# Mutating a nanobody against a Paracoccus DUF2846 domain-containing protein

Target sequence: MNFWLRVICLLLMPLAAWAEDRPRAGILWNRSGLPATFPLQVKTLPGKDYVVFLVDPDTDDPAIAGYIRGGTFFRLLVPPGNYLLRFAYGTDWRGQDDLFGPDTGWTQIDKPLDFRVIGTSRRSGYLVTLIEENGSMKIVEAAPQDWCQSLRRSSQIREYPKDLPGTTDRDAPKLRYLDQQVQIYDRLCA

Starting nanobody: QVQLQESGGGLVQAGGSLRLSCAASGSISSIDIMGWYRQAPGKLRELVAAINIDGITKYADSVKGRFTISRDNAKNTVYLQMNSLKAEDTAVYYCNAIIYLFSGSDEYWGQGTQVTVSS

Backbone model:
Amino acid sequence: MNFWLRVICLLLMPLAAWAEDRPRAGILWNRSGLPATFPLQVKTLPGKDYVVFLVDPDTDDPAIAGYIRGGTFFRLLVPPGNYLLRFAYGTDWRGQDDLFGPDTGWTQIDKPLDFRVIGTSRRSGYLVTLIEENGSMKIVEAAPQDWCQSLRRSSQIREYPKDLPGTTDRDAPKLRYLDQQVQIYDRLCA
Amino acid sequence: QVQLQESGGGLVQAGGSLRLSCAASGSISSIDIMGWYRQAPGKLRELVAAINIDGITKYADSVKGRFTISRDNAKNTVYLQMNSLKAEDTAVYYCNAIIYLFSGSDEYWGQGTQVTVSS
Repeated sequence: MNFWLRVICLLLMPLAAWAEDRPRAGILWNRSGLPATFPLQVKTLPGKDYVVFLVDPDTDDPAIAGYIRGGTFFRLLVPPGNYLLRFAYGTDWRGQDDLFGPDTGWTQIDKPLDFRVIGTSRRSGYLVTLIEENGSMKIVEAAPQDWCQSLRRSSQIREYPKDLPGTTDRDAPKLRYLDQQVQIYDRLCA
Repeated sequence: QVQLQESGGGLVQAGGSLRLSCAASGSISSIDIMGWYRQAPGKLRELVAAINIDGITKYADSVKGRFTISRDNAKNTVYLQMNSLKAEDTAVYYCNAIIYLFSGSDEYWGQGTQVTVSS
């Protein structure tokens, strides 16, 4: 085999191995222009992967998309709004334009879900379950799964540093202050 | 720490039946999904059947009507009843368990059990 045949063989290495990678579970993109802070959990059985689209019911425009690896834990934070959930599903990921190829299946929730702040500390959220029955994908239920903010407060008495401006000479007081730390975290509403 | 132990594999004639069992042990809350996968020599591992905590099942098309998955939640055990076995069912069968956490999941695999279907 001469030099030119070896060079041609190296240049013809297939790129197909790179085009077959499954995305990580999680956000694909957010086109809403809004921060995504409302929880959506989706439960699936293994065997297929999914893309969830949150779609404006009036314009049919998708606001956000997420990739779901079937059977694994999945939560997507979504922007506020009223959305239909539309799912693409399949086994052979081909990219964001082609999804799972010609065998891409589709299913959609019957009614929109409303993601909004309720009162002062509660954000609406949902648990949605998909199952496969007789070759068709079905959305079994969209149950509320709201998040509530909680505060964790700690307090510590501290002394002012002696090198603060106005505290370094005969006016350097033995002053103490209450140093409060507030941590905000989300939890499932009871 | 969860460990999965398969049992019930072996050699069987075509048209025969076999029942696989997989028992989960260790520090276990409820297991959200249990399932069976198989891998034949030179092939990728494929899903055979899965069952969730509510008893909802899924089967590969190649085994529908012949295999039945079931679980005993009190014993944390999953079963695969395999009927009308064919030569193409010959593979190592692996038990799988998925446990959901608040912000993720843990996944566990068994060592596998050989099923060989002779013609």

The site on the target combines two loops, T44 to K48 and G71 to F73, with strands carrying both charged and hydrophobic side chains. Residues are numbered sequentially along each chain, not by an antibody scheme.

All structures and binding outcomes here are a model's predictions, and none comes from an experiment. Each step mutates the baseline, meaning the best design so far.

## Step 1: S105->D

Problem: What does S105->D, in CDR3, do to the starting nanobody?

Solution: It makes a poorer predicted binder. S105 hydrogen-bonds to the backbone of target F73, whereas the aspartate variant cannot be placed with confidence. A charge may be costly here, at least in these surroundings.

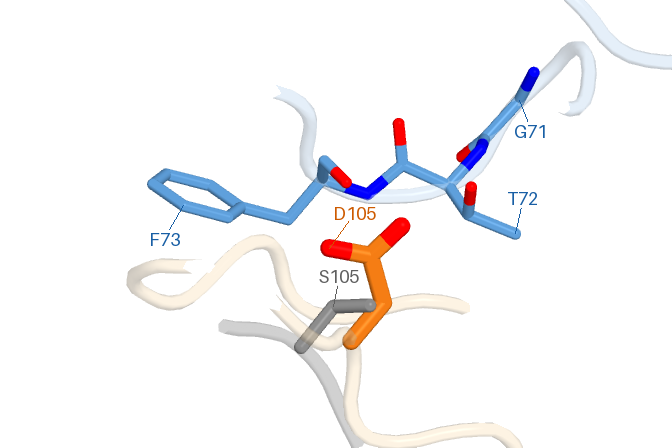
S105->D laid onto the baseline's pose near target G71, T72 and F73, with the old side chain gray, the new one orange and target residues blue. The close-ups each come from a single predicted structure, whose polar contacts are dashed; some don't hold up in repeat predictions, and the text doesn't count them.

## Step 2: Y100->Q

Problem: How does the CDR3 mutation Y100->Q fare?

Solution: It underperforms in silico. The tyrosine lies against target K43, T72 and F73 and hydrogen-bonds to the G71 backbone. Glutamine yields no reliable complex, perhaps because it cannot supply that combination of packing and reach.

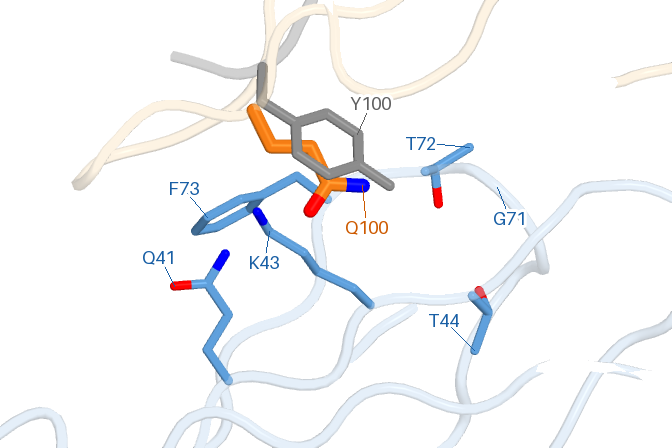
Y100->Q among target K43, G71, T72 and F73.

## Step 3: S103->K/S105->Y

Problem: What follows from changing two CDR3 serines with S103->K/S105->Y?

Solution: The pair is predicted to bind worse, so the start remains the baseline. S103 only grazes target F73 and R75, while S105 bonds to the F73 backbone. The variant's position is uncertain. Lysine might repel R75, or tyrosine might crowd the loop, but the effects cannot be separated.

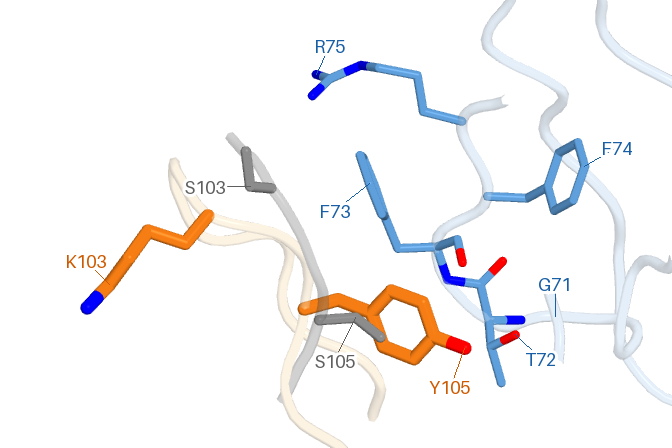
S103->K/S105->Y laid onto the baseline's pose, beside target G71 through R75.

## Step 4: S103->D

Problem: How does S103->D, in CDR3, compare with the baseline?

Solution: It outperforms the start in silico and becomes the baseline. Where serine made little contact, aspartate forms a salt bridge with target R75. Binder F102 also gains packing against target W147, suggesting that the charge pair helps seat the loop.

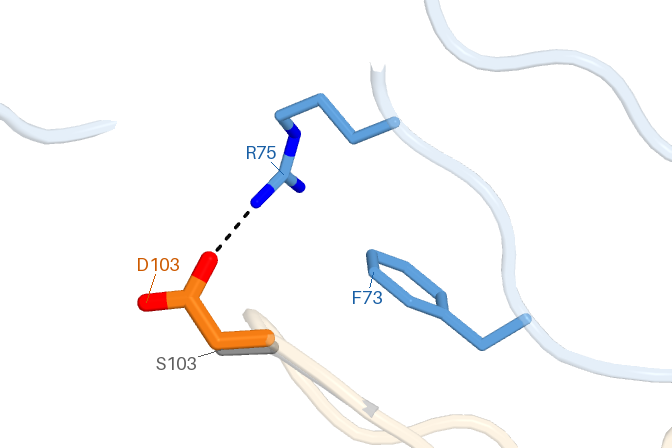
S103->D beside target F73 and R75.

## Step 5: S105->M

Problem: What happens when S105->M puts methionine into CDR3?

Solution: By the model, the variant is far less likely to bind. In this baseline S105 only brushes target F73, and with methionine no convincing arrangement emerges. Losing so faint a contact does not explain so large a drop.

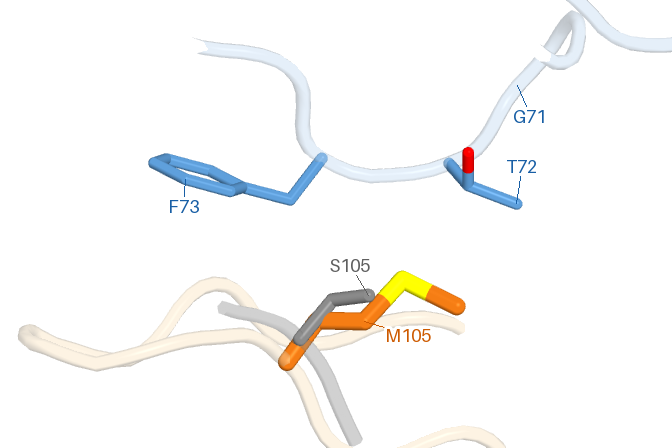
S105->M laid onto the baseline's pose, near target G71, T72 and F73.

## Step 6: D32->P

Problem: How does the design respond to D32->P in CDR1?

Solution: It is predicted to bind worse. D32 sits just within reach of target K43, and proline keeps no stable contact. Binder Y100 also loses its bond to target G71, and binder F102 its packing on target W147. Proline's rigid backbone may reshape CDR1 and disturb neighbouring CDR3.

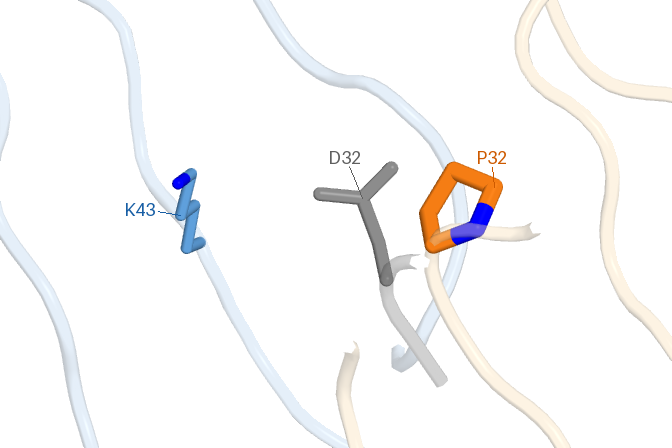
D32->P beside target K43.

## Step 7: Y100->F

Problem: What is the effect of Y100->F in CDR3?

Solution: The result is a far poorer predicted binder. Phenylalanine retains the ring that covered target K43, T72 and F73, yet the model finds no dependable placement. The missing hydroxyl suggests that the hydrogen bond to the target's G71 backbone matters greatly in this baseline.

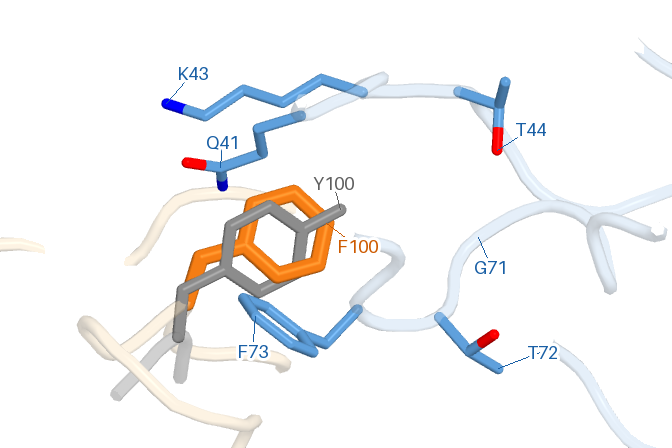
Y100->F among target K43, G71, T72 and F73.

## Step 8: F102->S/S105->D

Problem: Where does the CDR3 pair F102->S/S105->D rank?

Solution: It underperforms heavily in silico, leaving the step 4 design as the baseline. F102 rests on target W147 and bonds through its backbone to target R75, while S105 skims target F73. The variant has no trustworthy pose. Removing the aromatic ring is a plausible cause, but S105->D also hurt by itself in step 1.

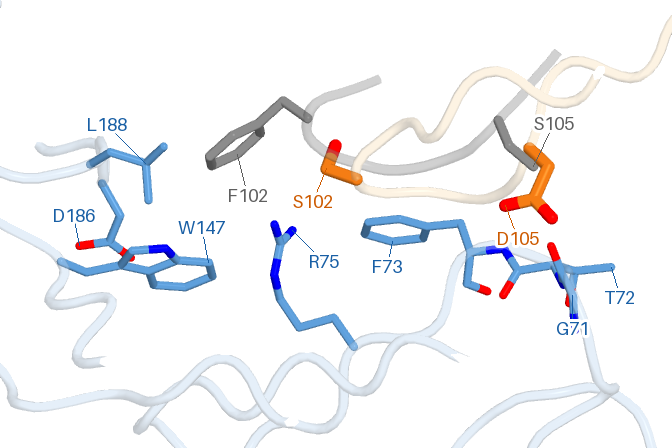
F102->S/S105->D laid onto the baseline's pose, with target F73, R75 and W147.

## Step 9: I56->Y

Problem: What does I56->Y do in CDR2?

Solution: The variant is predicted to bind far better and becomes the baseline. Isoleucine packs against target I131 alone, whereas tyrosine spans I131 and V140, probably covering this hydrophobic strand surface more fully. Elsewhere, binder F102 gains packing on target R187, although binder I33 leaves target L45 and binder K58 loses its bond to the target's P46 backbone.

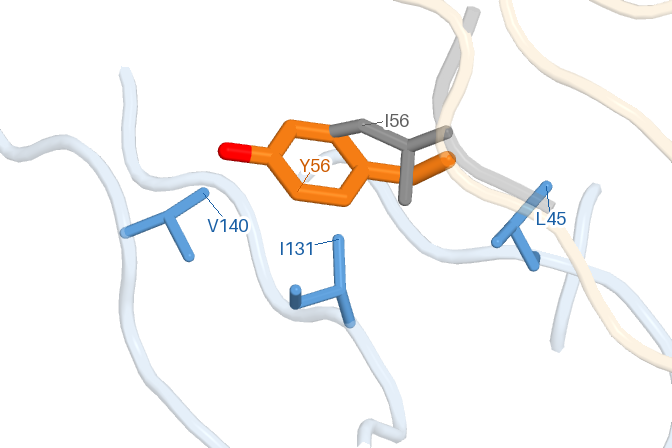
I56->Y near target L45, I131 and V140.

## Step 10: Y56->L/L101->I

Problem: How does Y56->L/L101->I, spanning CDR2 and CDR3, perform?

Solution: It is less likely to bind, by the model, and is set aside. L56 reaches target I131 but not V140, and I101 loses leucine's glancing contact with target F73. The I33 and K58 contacts lost in step 9 return, but binder Y100 and F102 lose their hydrogen bonds to target G71 and R75. Reduced coverage at position 56 may contribute, though neither mutation is tested alone.

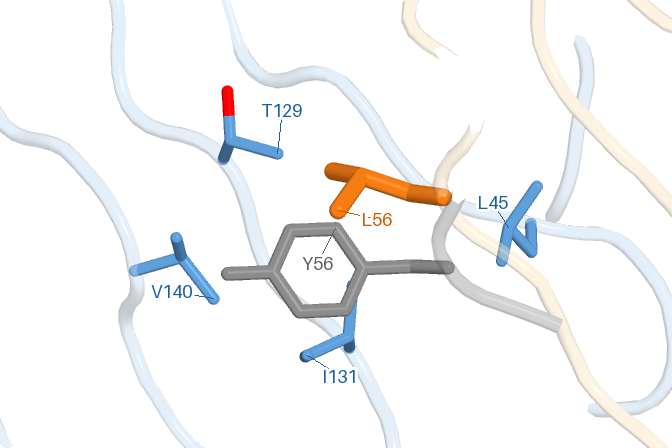
Y56->L near target L45, I131 and V140.

## Step 11: I98->K/S105->D

Problem: What comes of placing two charges in CDR3 with I98->K/S105->D?

Solution: This is a better predicted binder, and both mutations join the baseline. I98 and S105 hardly engaged the target. Now K98 hydrogen-bonds to the backbone of target G71, as binder Y100 gives up that bond, and D105 packs against target F73 and bonds to its backbone.

S105->D underperformed alone in step 1, so either lysine offsets its cost or the changed surroundings suit it. The gain can only be assigned to the pair.

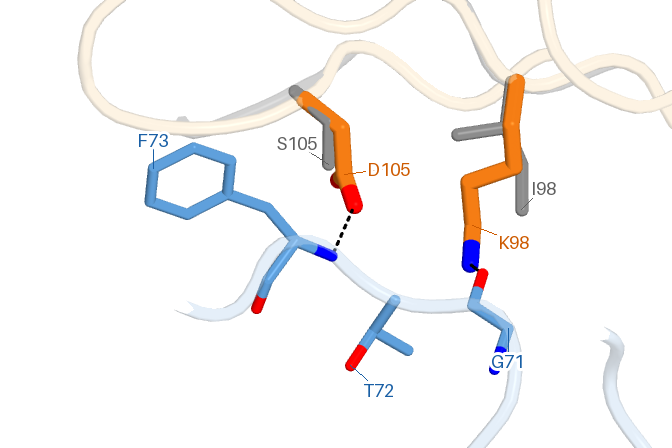
I98->K/S105->D beside target G71, T72 and F73.

## Step 12: D105->W

Problem: How does D105->W, in CDR3, affect the design?

Solution: Predicted binding worsens, so D105 stays. Tryptophan lies against target T72 and F73 but lacks the hydrogen bond to the F73 backbone. The bond to target G71 also passes from binder K98 back to Y100. Extra packing apparently does not make up for the altered polar contacts.

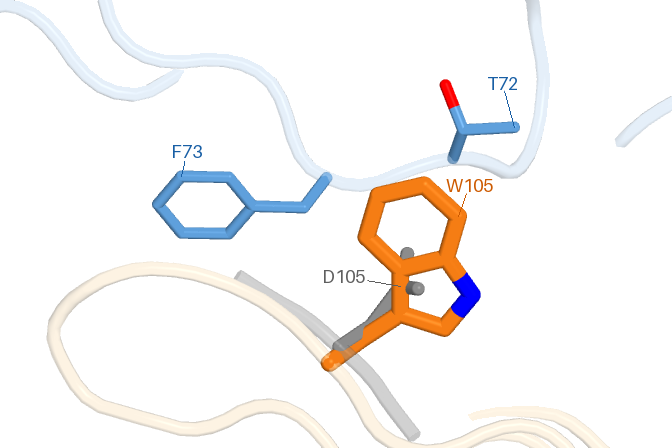
D105->W beside target T72 and F73.

## Step 13: Y56->I

Problem: What does the CDR2 mutation Y56->I do in the present baseline?

Solution: It underperforms by a wide margin in silico, and Y56 is kept. Without the ring across target I131 and V140, the model cannot settle on a binding mode. This mirrors step 9 and supports the idea that smaller aliphatic side chains cover the patch less well.

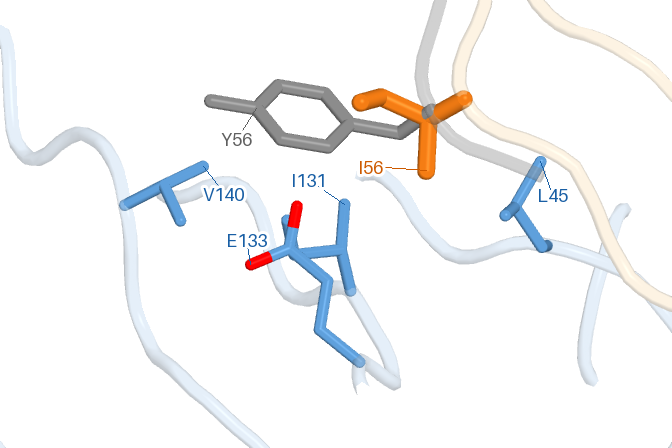
Y56->I near target L45, I131, E133 and V140.

## Step 14: D32->E

Problem: How does D32->E, in CDR1, compare?

Solution: Predicted binding is about the same, and the baseline keeps D32. By now that aspartate forms a salt bridge with target K43. Glutamate preserves the bridge and adds packing on the lysine, so charge seems to matter more than length.

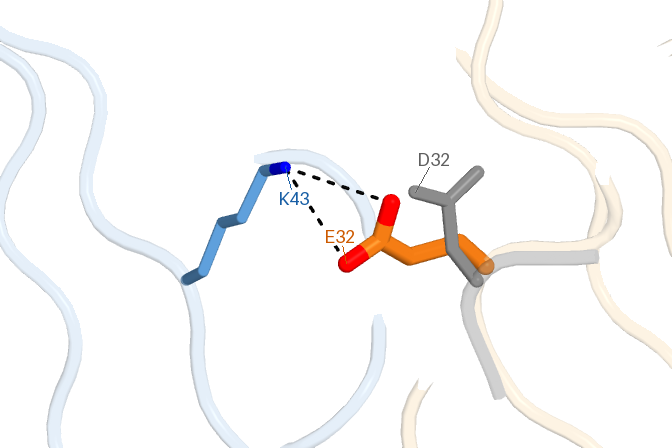
D32->E beside target K43.

## Step 15: D105->E

Problem: What results from D105->E in CDR3?

Solution: The two designs are roughly level in silico, so the baseline stands. Glutamate retains both the packing on target F73 and the bond to its backbone. It also reaches target T72, with no evident benefit.

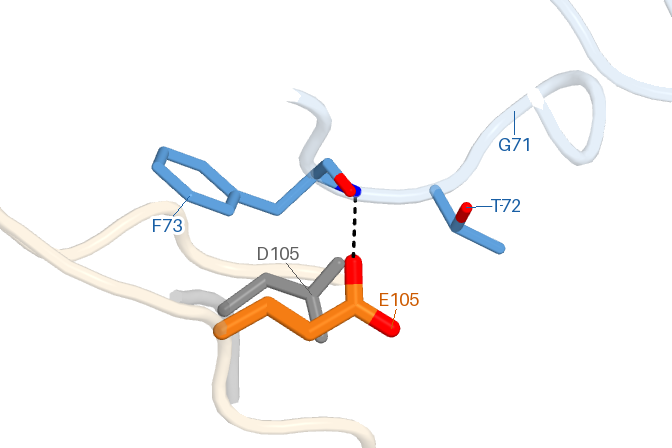
D105->E near target G71, T72 and F73.

## What this target wants from a binder

The best design is that of step 11, which carries I56->Y/I98->K/S103->D/S105->D. It is predicted to bind far better than the start, with a confidently modelled interface.

Final nanobody: QVQLQESGGGLVQAGGSLRLSCAASGSISSIDIMGWYRQAPGKLRELVAAINIDGYTKYADSVKGRFTISRDNAKNTVYLQMNSLKAEDTAVYYCNAKIYLFDGDDEYWGQGTQVTVSS

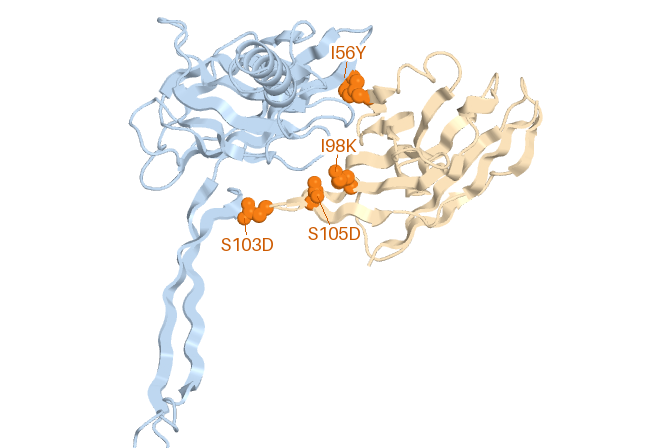
The final complex, with the target pale blue, the binder pale orange and side chains that differ from the start as orange spheres.

The predictions favor aromatic side chains at three binder positions: Y56 across target I131 and V140, Y100 against target K43, T72 and F73, and F102 on target W147, R187 and L188. The evidence for F102 is weaker, since it is never mutated alone.

They also favor acids facing the target's basic residues: aspartate at binder position 103 for R75, and either acid at 32 for K43. The target's backbone at G71 and F73 appears to want hydrogen-bond partners, supplied by binder K98 together with aspartate or glutamate at 105.

Several untested positions complete the interface. Binder I33 meets target G71, binder L47 and A50 rest on target P46, and binder K58 pairs with target E132.

The predictions disfavor isoleucine at binder position 56, glutamine or phenylalanine at 100, proline at 32, and methionine or tryptophan at 105. They support an acid at 105 only in combination with the other retained mutations.